User: The target is a bacterial phosphoribosyl-AMP cyclohydrolase: MIQLDFAKSKDGLLPAIVQDYLSGDVLMLAYINQESWEKTLQTGKAHFWSRSRHMLWLKGETSGHVQLIREVLVDCDQDTVVFKVDQLGGAACHKGYGSCFYRRVTDDSLTIIGEKVFDPSAVYGKK

The starting binder is a nanobody: DVQLVESGGGLVQPGGSLRLSCAASESTQNIITDAWYRQGPGEQRELVAVIFFGEVRAYADSVKGRFTISRDNAKNMVYLLMSNLRPEDTAVYYCNRDPDTPWGQGTQVTVSS

Backbone model:
């Protein structure tokens, strides 16, 4: 198993960029620790560490919209990764968009540049 | 260098079965995933199934319970067993194993009465 340099970070967390394998679109950024890194490689599903909840989380566990790993890239310092994934359900964002980066900065405003793939209330209910 | 060759497609009636095969021209030791994709007329290529380390399988919701991905490491072959086929499964099917391997020609599956 390839080891990452988690010791570089005081909290043992490293950034993980998630990119769509086919389109190349950046879908989201989250953080991993040793446990979530190992779980991702063992299961082929992207796992992260929630800083706010202090727990491991499997992306898409509740919705079924997991991110299936197709390729993993590691940067030159081994302290940042890219997960290239097939995003089941087509939406990486809990707001229902294909990417969490669905708003463009224009002058003094944010303009929505994506389309919802699903209605969050119909999938998550009480989120 | 490595070429992927899909085969096993054809014309089949709804409810029928097919087994697709993916042969690689050379063996590679470092492949952690193999996948099948499909592309219907005028559609984007979409994931059908993934297999990790030859053991852990995952499927698109539209094919769960009907399709099975498998791998024969000794033969360097990946398979997709398709059952209870529907017209919506009509597509060209492609295998893929790593980003350095070019897409093959695919194999056409047509589900029509």
């Amino acid at each position: 198993m390839i080891q990452l340099d988690f010791a570089k970070s005081k909290d043992g967390l490293l950034p993980a960029i998630v990119q769509d394998y086919l389109s190349g679109d950046v879908l989201m950024l989250a953080y991993i620790n040793q446990e979530s890194w190992e779980k991702t490689l063992q299961t082929g599903k992207a796992h992260f560490w929630s800083r706010s909840r202090h727990m491991l989380w499997l992306k898409g566990e509740t919705s079924g919209h997991v991110q299936l790993i197709r390729e993993v890239l590691v940067d030159c310092d081994q302290d940042t990764v890219v997960f290239k994934v097939d995003q089941l359900g087509g939406a990486a964002c809990h707001k229902g968009y294909g990417s969490c980066f669905y708003r463009r900065v224009t002058d003094d405003s944010l303009t929505i540049i994506g389309e919802k793939v699903f209605d969050p209330s119909a999938v998550y209910g009480k989120k | 260098d490595v070429q992927l060759v899909e085969s096993g497609g054809g014309l089949v009636q709804p409810g029928g079965s097919l087994r697709l095969s993916c042969a690689a021209s050379e063996s590679t030791q470092n492949i952690i995933t193999d996948a099948w994709y499909r592309q219907g007329p005028g559609e984007q290529r979409e994931l059908v199934a993934v297999i990790f380390f030859g053991e852990v399988r995952a499927y698109a919701d539209s094919v769960k319970g009907r399709f099975t991905i498998s791998r024969d490491n000794a033969k360097n072959m990946v398979y997709l067993l398709m059952s209870n086929l529907r017209p919506e499964d009509t597509a060209v099917y492609y295998c893929n194993r790593d980003p350095d391997t070019p897409w093959g020609q695919g194999t056409q599956v047509t589900v029509s009465s």

Where does it sit?

Model: It covers the target strand running from Leu68 to Val72, along with Asp86 and neighboring loops. Binder Thr33, Tyr37 and Asn96 hydrogen-bond to target Arg70, while binder Ala35 and Val50 lie against it. On one side, CDR2 meets target Gly44, Leu68 and Ile69. On the other, CDR3 and the framework reach target Tyr21 and Leu22. Numbering is sequential along each chain rather than by an antibody scheme.

All structures and outcomes here are computed, and none has been checked by experiment.

User: What does Phe52→Val + Tyr59→Val do to the binder?

Model: Predicted binding is reduced. Phe52 in CDR2 rests against target Gly44 and Ile69, while binder Tyr59 only grazes target Leu88. With valines at both, the candidate cannot be placed reliably. Losing the Phe52 ring may matter more, but the pair does not separate the effects.

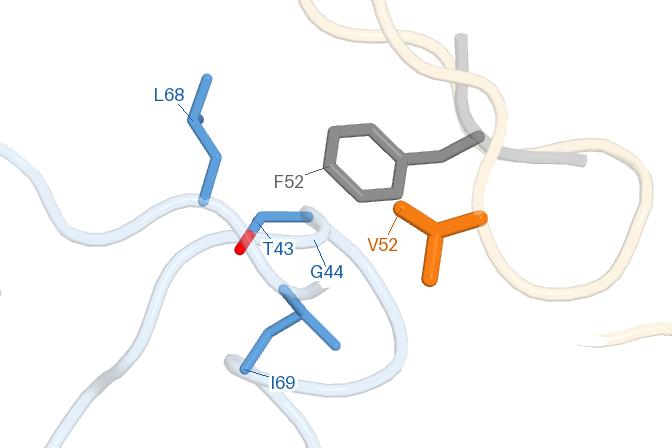
Phe52→Val near target Thr43, Gly44, Leu68 and Ile69, with the old side chain gray, the new one orange and target residues blue. Throughout, dashed lines are the polar contacts of just the one model drawn; a bond that most other predictions lack is treated as absent in the text.

User: And Thr33→Lys + Phe52→Trp?

Model: That is a large predicted loss. Thr33 in CDR1 hydrogen-bonds to both the backbone and side chain of target Arg70. Both mutations add bulk at existing contacts, and no dependable binding arrangement emerges to show which is responsible.

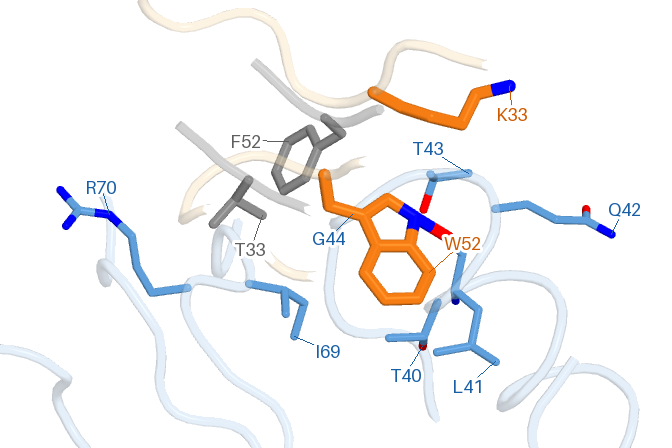
Thr33→Lys + Phe52→Trp, with target Thr40 through Gly44, Ile69 and Arg70.

User: What about Thr33→Lys alone?

Model: It also scores far below the starting design. The threonine's hold on target Arg70 gives way to an uncertain placement, even with binder Phe52 intact. A long, positive lysine probably suits neither the space nor the arginine's charge.

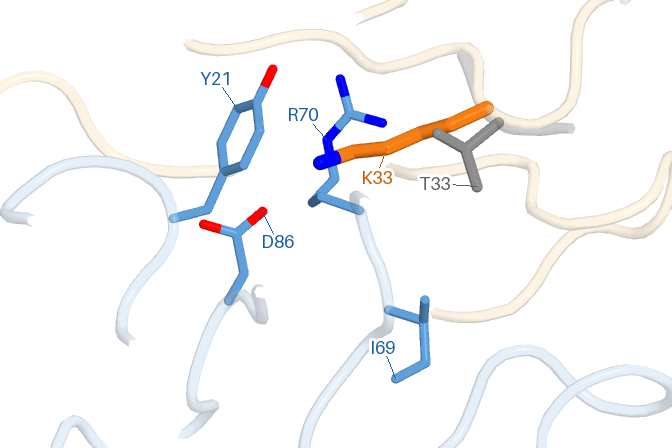
Thr33→Lys overlaid on the earlier design's pose, with target Tyr21, Ile69, Arg70 and Asp86.

User: How does Phe52→Gln fare?

Model: It is computed to be unfavorable, and the candidate has no well-defined position on the target. A flexible, polar amide is probably a poor substitute for the flat ring covering target Gly44 and Ile69. The starting design remains the running best.

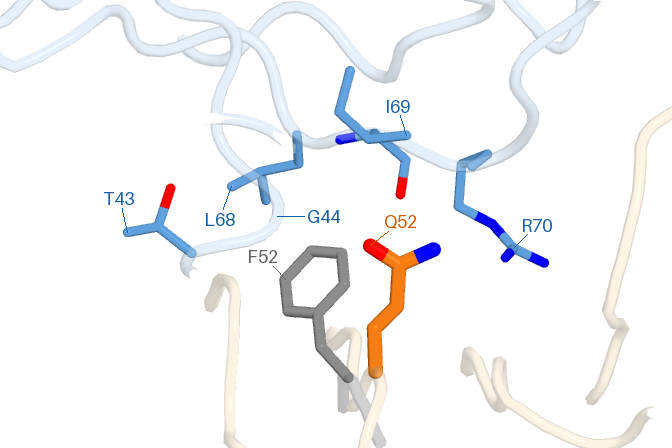
Phe52→Gln overlaid on the earlier design's pose, with target Thr43, Gly44, Leu68, Ile69 and Arg70.

User: What happens with Ala58→Gln?

Model: The modelled interaction gets stronger. In CDR2, alanine touches only target Leu68. Glutamine keeps that contact, reaches target Lys45 and hydrogen-bonds to the backbone of target Thr43, so its length and polar tip appear useful. Binder Phe53 also picks up target Leu41. This candidate becomes the running best.

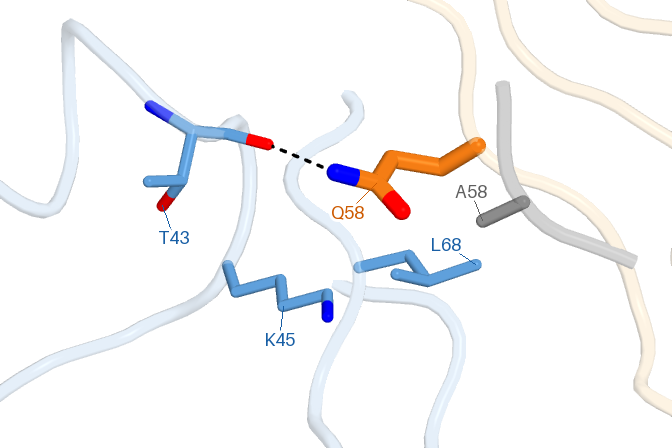
Ala58→Gln beside target Thr43, Lys45 and Leu68.

User: And Pro99→Arg on top of that?

Model: It is a predicted gain and is carried forward. In the running best, Pro99 of CDR3 leans on target Tyr21. Arginine preserves that contact and adds a hydrogen bond to Tyr21 from its own backbone, while binder Val50 gains contact with target Leu68. Replacing proline frees a backbone NH and relaxes the loop, which may outweigh bringing a positive charge near target Lys84.

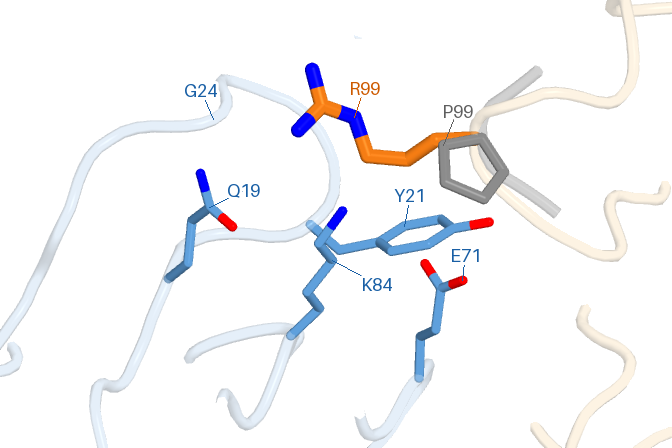
Pro99→Arg among target Gln19, Tyr21, Gly24, Glu71 and Lys84.

User: What about Thr28→Ile + Thr33→Ser?

Model: Predicted binding is essentially unchanged, so neither mutation is kept. Binder position 28 has no consistent target contact with either residue. Ser33 loses threonine's close packing against target Arg70 but retains the hydrogen bonds, suggesting that the hydroxyl matters more than the methyl.

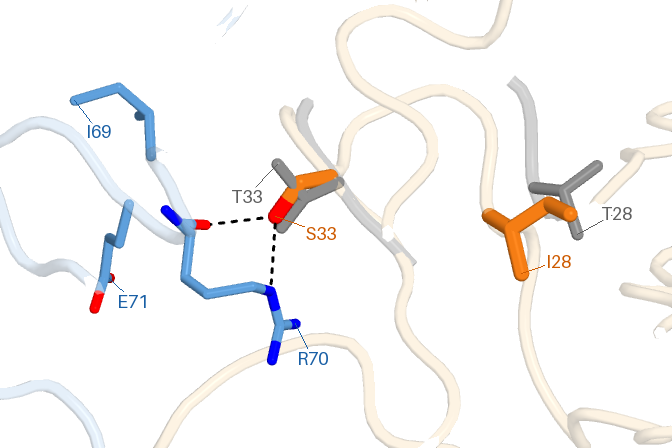
Thr28→Ile + Thr33→Ser, with target Ile69, Arg70 and Glu71.

User: How does Asp34→Glu compare?

Model: It scores about level with the running best and is not adopted. Either acid only brushes target Arg70. The backbone hydrogen bond from binder Asn96 to that arginine disappears, with no evident overall cost.

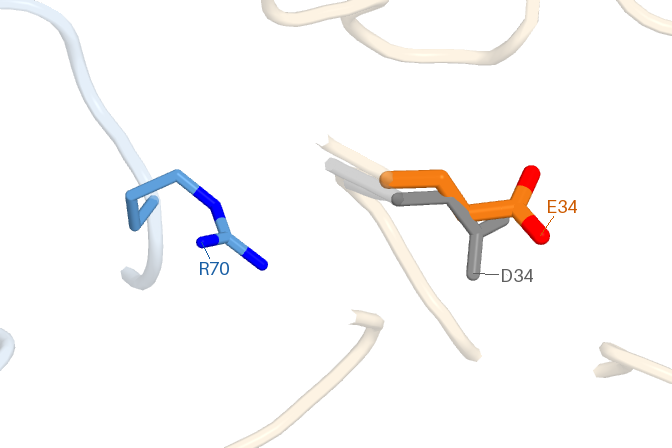
Asp34→Glu near target Arg70.

User: And Gly54→Lys?

Model: The modelled interaction gets weaker. Neither residue makes lasting contact with the target, so the contacts do not explain this. Glycine may allow a CDR2 turn that lysine adopts less easily.

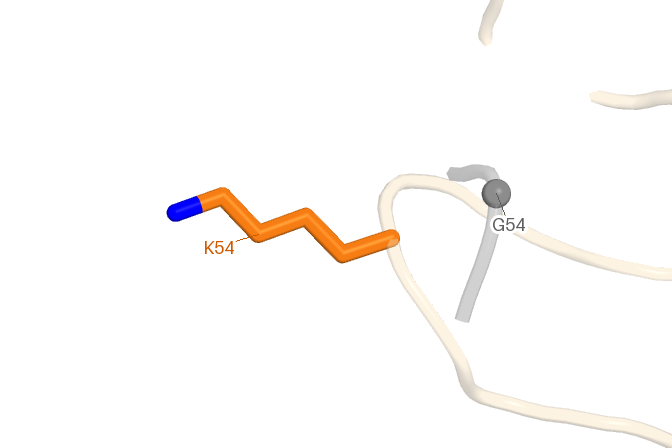
Gly54→Lys, with no target residue close enough to be drawn.

User: What does Val56→Asn + Asp98→Ile do?

Model: Predicted binding is sharply reduced. Binder position 56 still touches target Thr43, but Ile98 lacks the backbone hydrogen bond that Asp98 makes to target Tyr21 and hardly reaches it. Binder Val50 also loses contact with target Arg70. A shift in CDR3 is plausible, although either mutation could contribute.

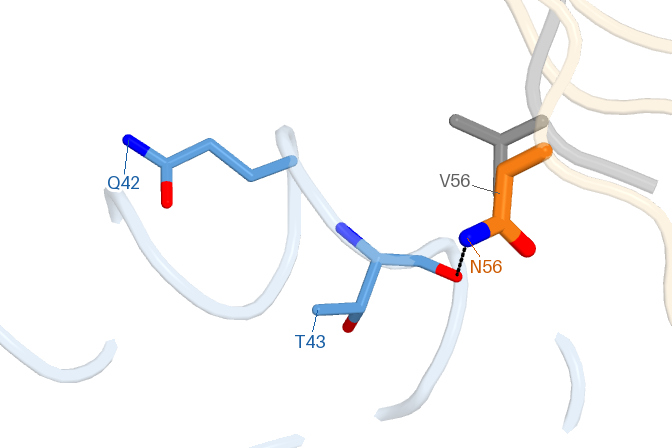
Val56→Asn beside target Gln42 and Thr43.

User: What about Thr33→Ser by itself?

Model: It is computed to be roughly neutral. Here serine keeps both the hydrogen bonding and the packing with target Arg70, and binder Ile32 gains contact with target Val72. A small hydroxyl side chain again seems sufficient, though the running best retains threonine.

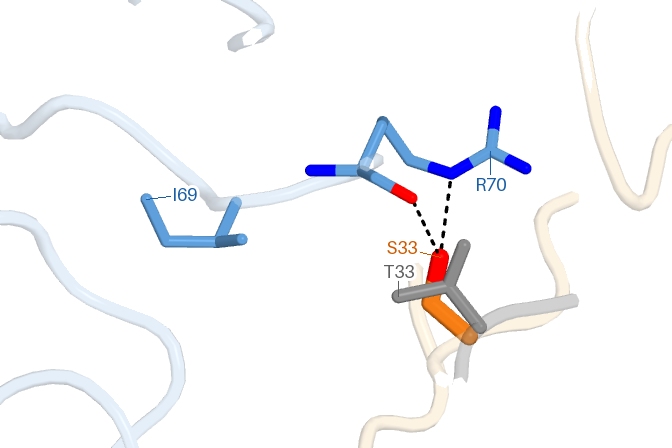
Thr33→Ser beside target Ile69 and Arg70.

User: And Arg99→Ile?

Model: That is a predicted loss. Isoleucine keeps the backbone hydrogen bond and the contact with target Tyr21, and it removes the like charge near target Lys84, so the contacts offer no explanation. It does suggest that arginine contributes more than simply replacing proline.

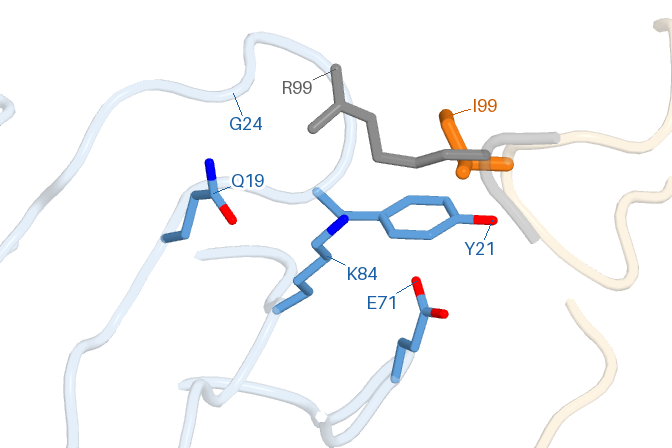
Arg99→Ile among target Gln19, Tyr21, Gly24, Glu71 and Lys84.

User: How does Thr33→Ile fare?

Model: It scores far below the running best, with no trustworthy placement. Isoleucine is branched like threonine, but it is larger and has no hydroxyl to offer target Arg70. Since serine is tolerated, either difference could explain the result.

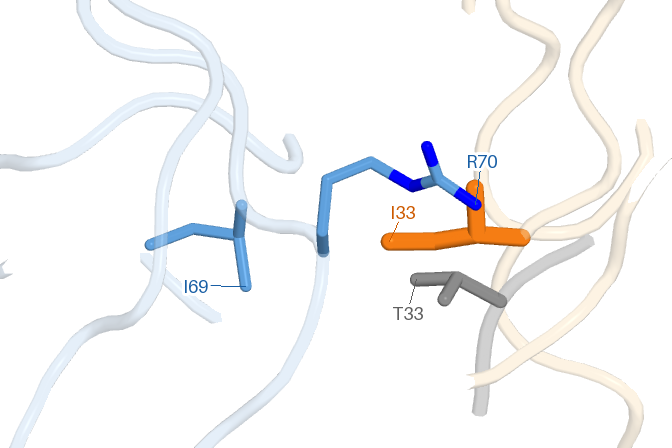
Thr33→Ile beside target Ile69 and Arg70.

User: What happens with Asp34→Ser?

Model: Predicted binding is reduced. Both residues make only glancing contact with target Arg70, so direct contacts say little. Because glutamate is tolerated here, a negative charge may help, either by complementing the arginine or by supporting the binder's own loops.

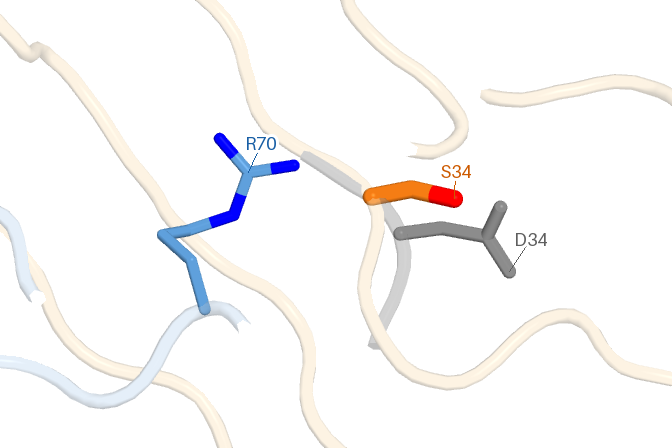
Asp34→Ser near target Arg70.

User: And Val50→Ile?

Model: It is computed to be strongly unfavorable. Val50 in CDR2 nestles against target Leu68 and Arg70, whereas the isoleucine candidate cannot be positioned with confidence. The mutation adds just one carbon, which suggests there is very little spare room.

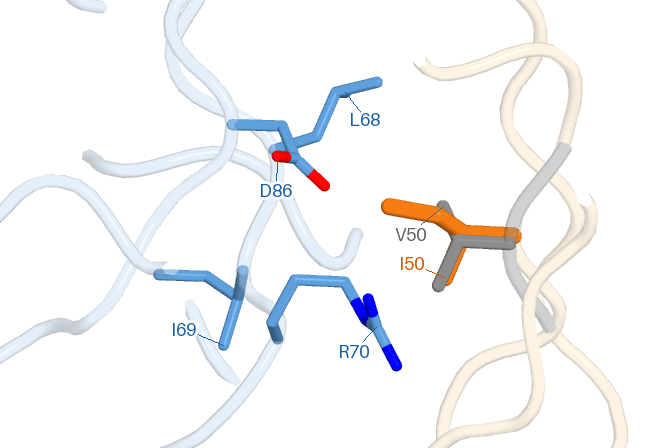
Val50→Ile among target Leu68, Ile69, Arg70 and Asp86.

User: What about Thr33→Gln?

Model: The modelled interaction gets much weaker, and its geometry becomes uncertain. Glutamine can form hydrogen bonds, but its polar group sits farther from the backbone than threonine's. Engaging target Arg70 from this position seems to require a short reach as well as polarity.

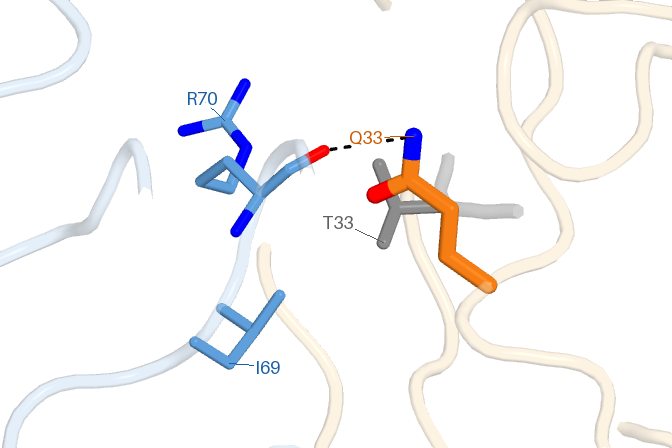
Thr33→Gln beside target Ile69 and Arg70.

User: How does Val56→Thr compare?

Model: It scores below the running best. Threonine keeps valine's contact with target Thr43 and adds a hydrogen bond to the backbone of target Gln42. That bond may not repay the cost of taking a hydroxyl out of water.

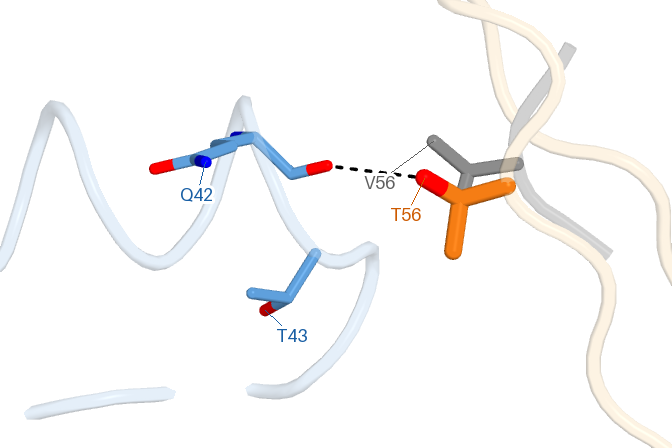
Val56→Thr beside target Gln42 and Thr43.

User: What does Val50→Ile + Arg99→Gly do?

Model: It brings a large predicted loss. Valine's fit against target Leu68 and Arg70, and arginine's against target Tyr21, give way to an unresolved arrangement. Val50→Ile is strongly unfavorable in the predictions even alone, so glycine's own effect cannot be read here.

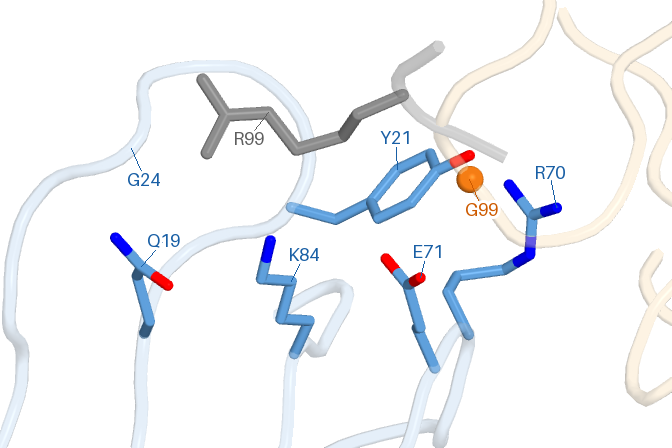
Arg99→Gly overlaid on the earlier design's pose, with target Gln19, Tyr21, Gly24, Arg70, Glu71 and Lys84.

User: And Ile32→Leu + Gln58→His?

Model: Predicted binding is improved, and both mutations are kept. Ile32 has no persistent target contact in the running best, whereas Leu32 lies against target Glu71 and Val72. His58 preserves glutamine's hydrogen bond to the target Thr43 backbone and its contacts with target Lys45 and Leu68. Binder Phe52 now touches Thr43, while binder Val56 no longer does. Leucine's different branching may help it reach the strand, but neither mutation is tested alone.

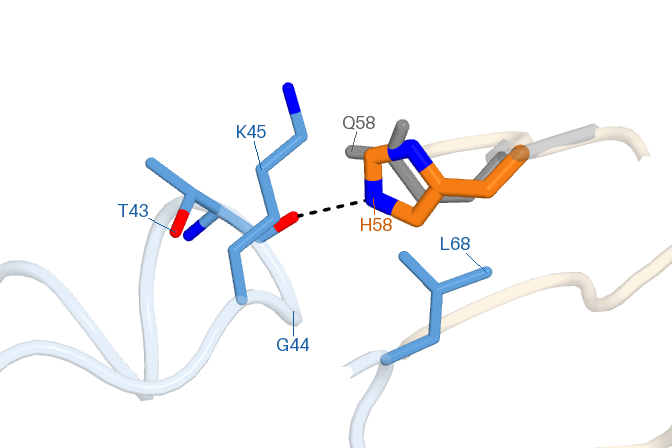
Gln58→His beside target Thr43, Gly44, Lys45 and Leu68.

User: Which design comes out best overall?

Model: The one carrying Ile32→Leu + Ala58→His + Pro99→Arg relative to the start: DVQLVESGGGLVQPGGSLRLSCAASESTQNILTDAWYRQGPGEQRELVAVIFFGEVRHYADSVKGRFTISRDNAKNMVYLLMSNLRPEDTAVYYCNRDRDTPWGQGTQVTVSS

It scores far above the starting design, and its interface is predicted with moderate confidence.

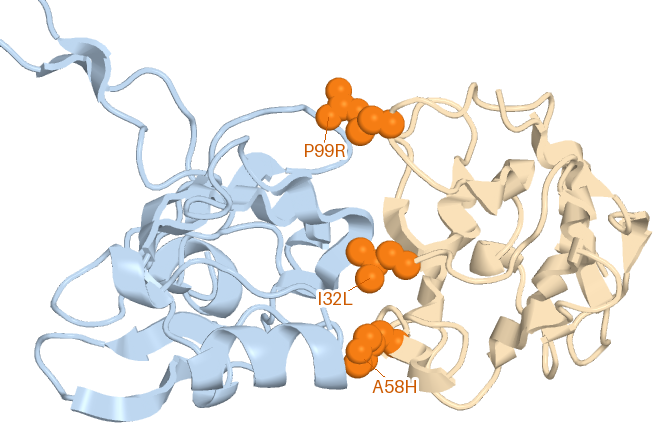
The whole final complex, with the target pale blue, the binder pale orange and side chains that differ from the start as orange spheres.

User: So what does this target want from a binder?

Model: The predictions favor a close fit around target Arg70, with a small hydroxyl side chain, threonine or serine, at binder position 33, valine at 50 and an acid at 34. Binder Tyr37 and Asn96 also hydrogen-bond in this region, though no candidate varies them.

Around target Thr43 to Lys45, they favor phenylalanine at binder position 52 and a polar residue at 58, glutamine or histidine, that reaches the Thr43 backbone. At target Tyr21, they favor CDR3 backbone hydrogen bonds, with arginine preferred to proline or isoleucine at binder position 99. Binder Leu32 extends contact to target Glu71 and Val72, although its support comes only in combination with His58.

The predictions argue most strongly against larger side chains at binder positions 33 and 50. They also argue against trading the Phe52 ring for glutamine, putting lysine in place of Gly54, or making Val56 polar, even when that adds a hydrogen bond.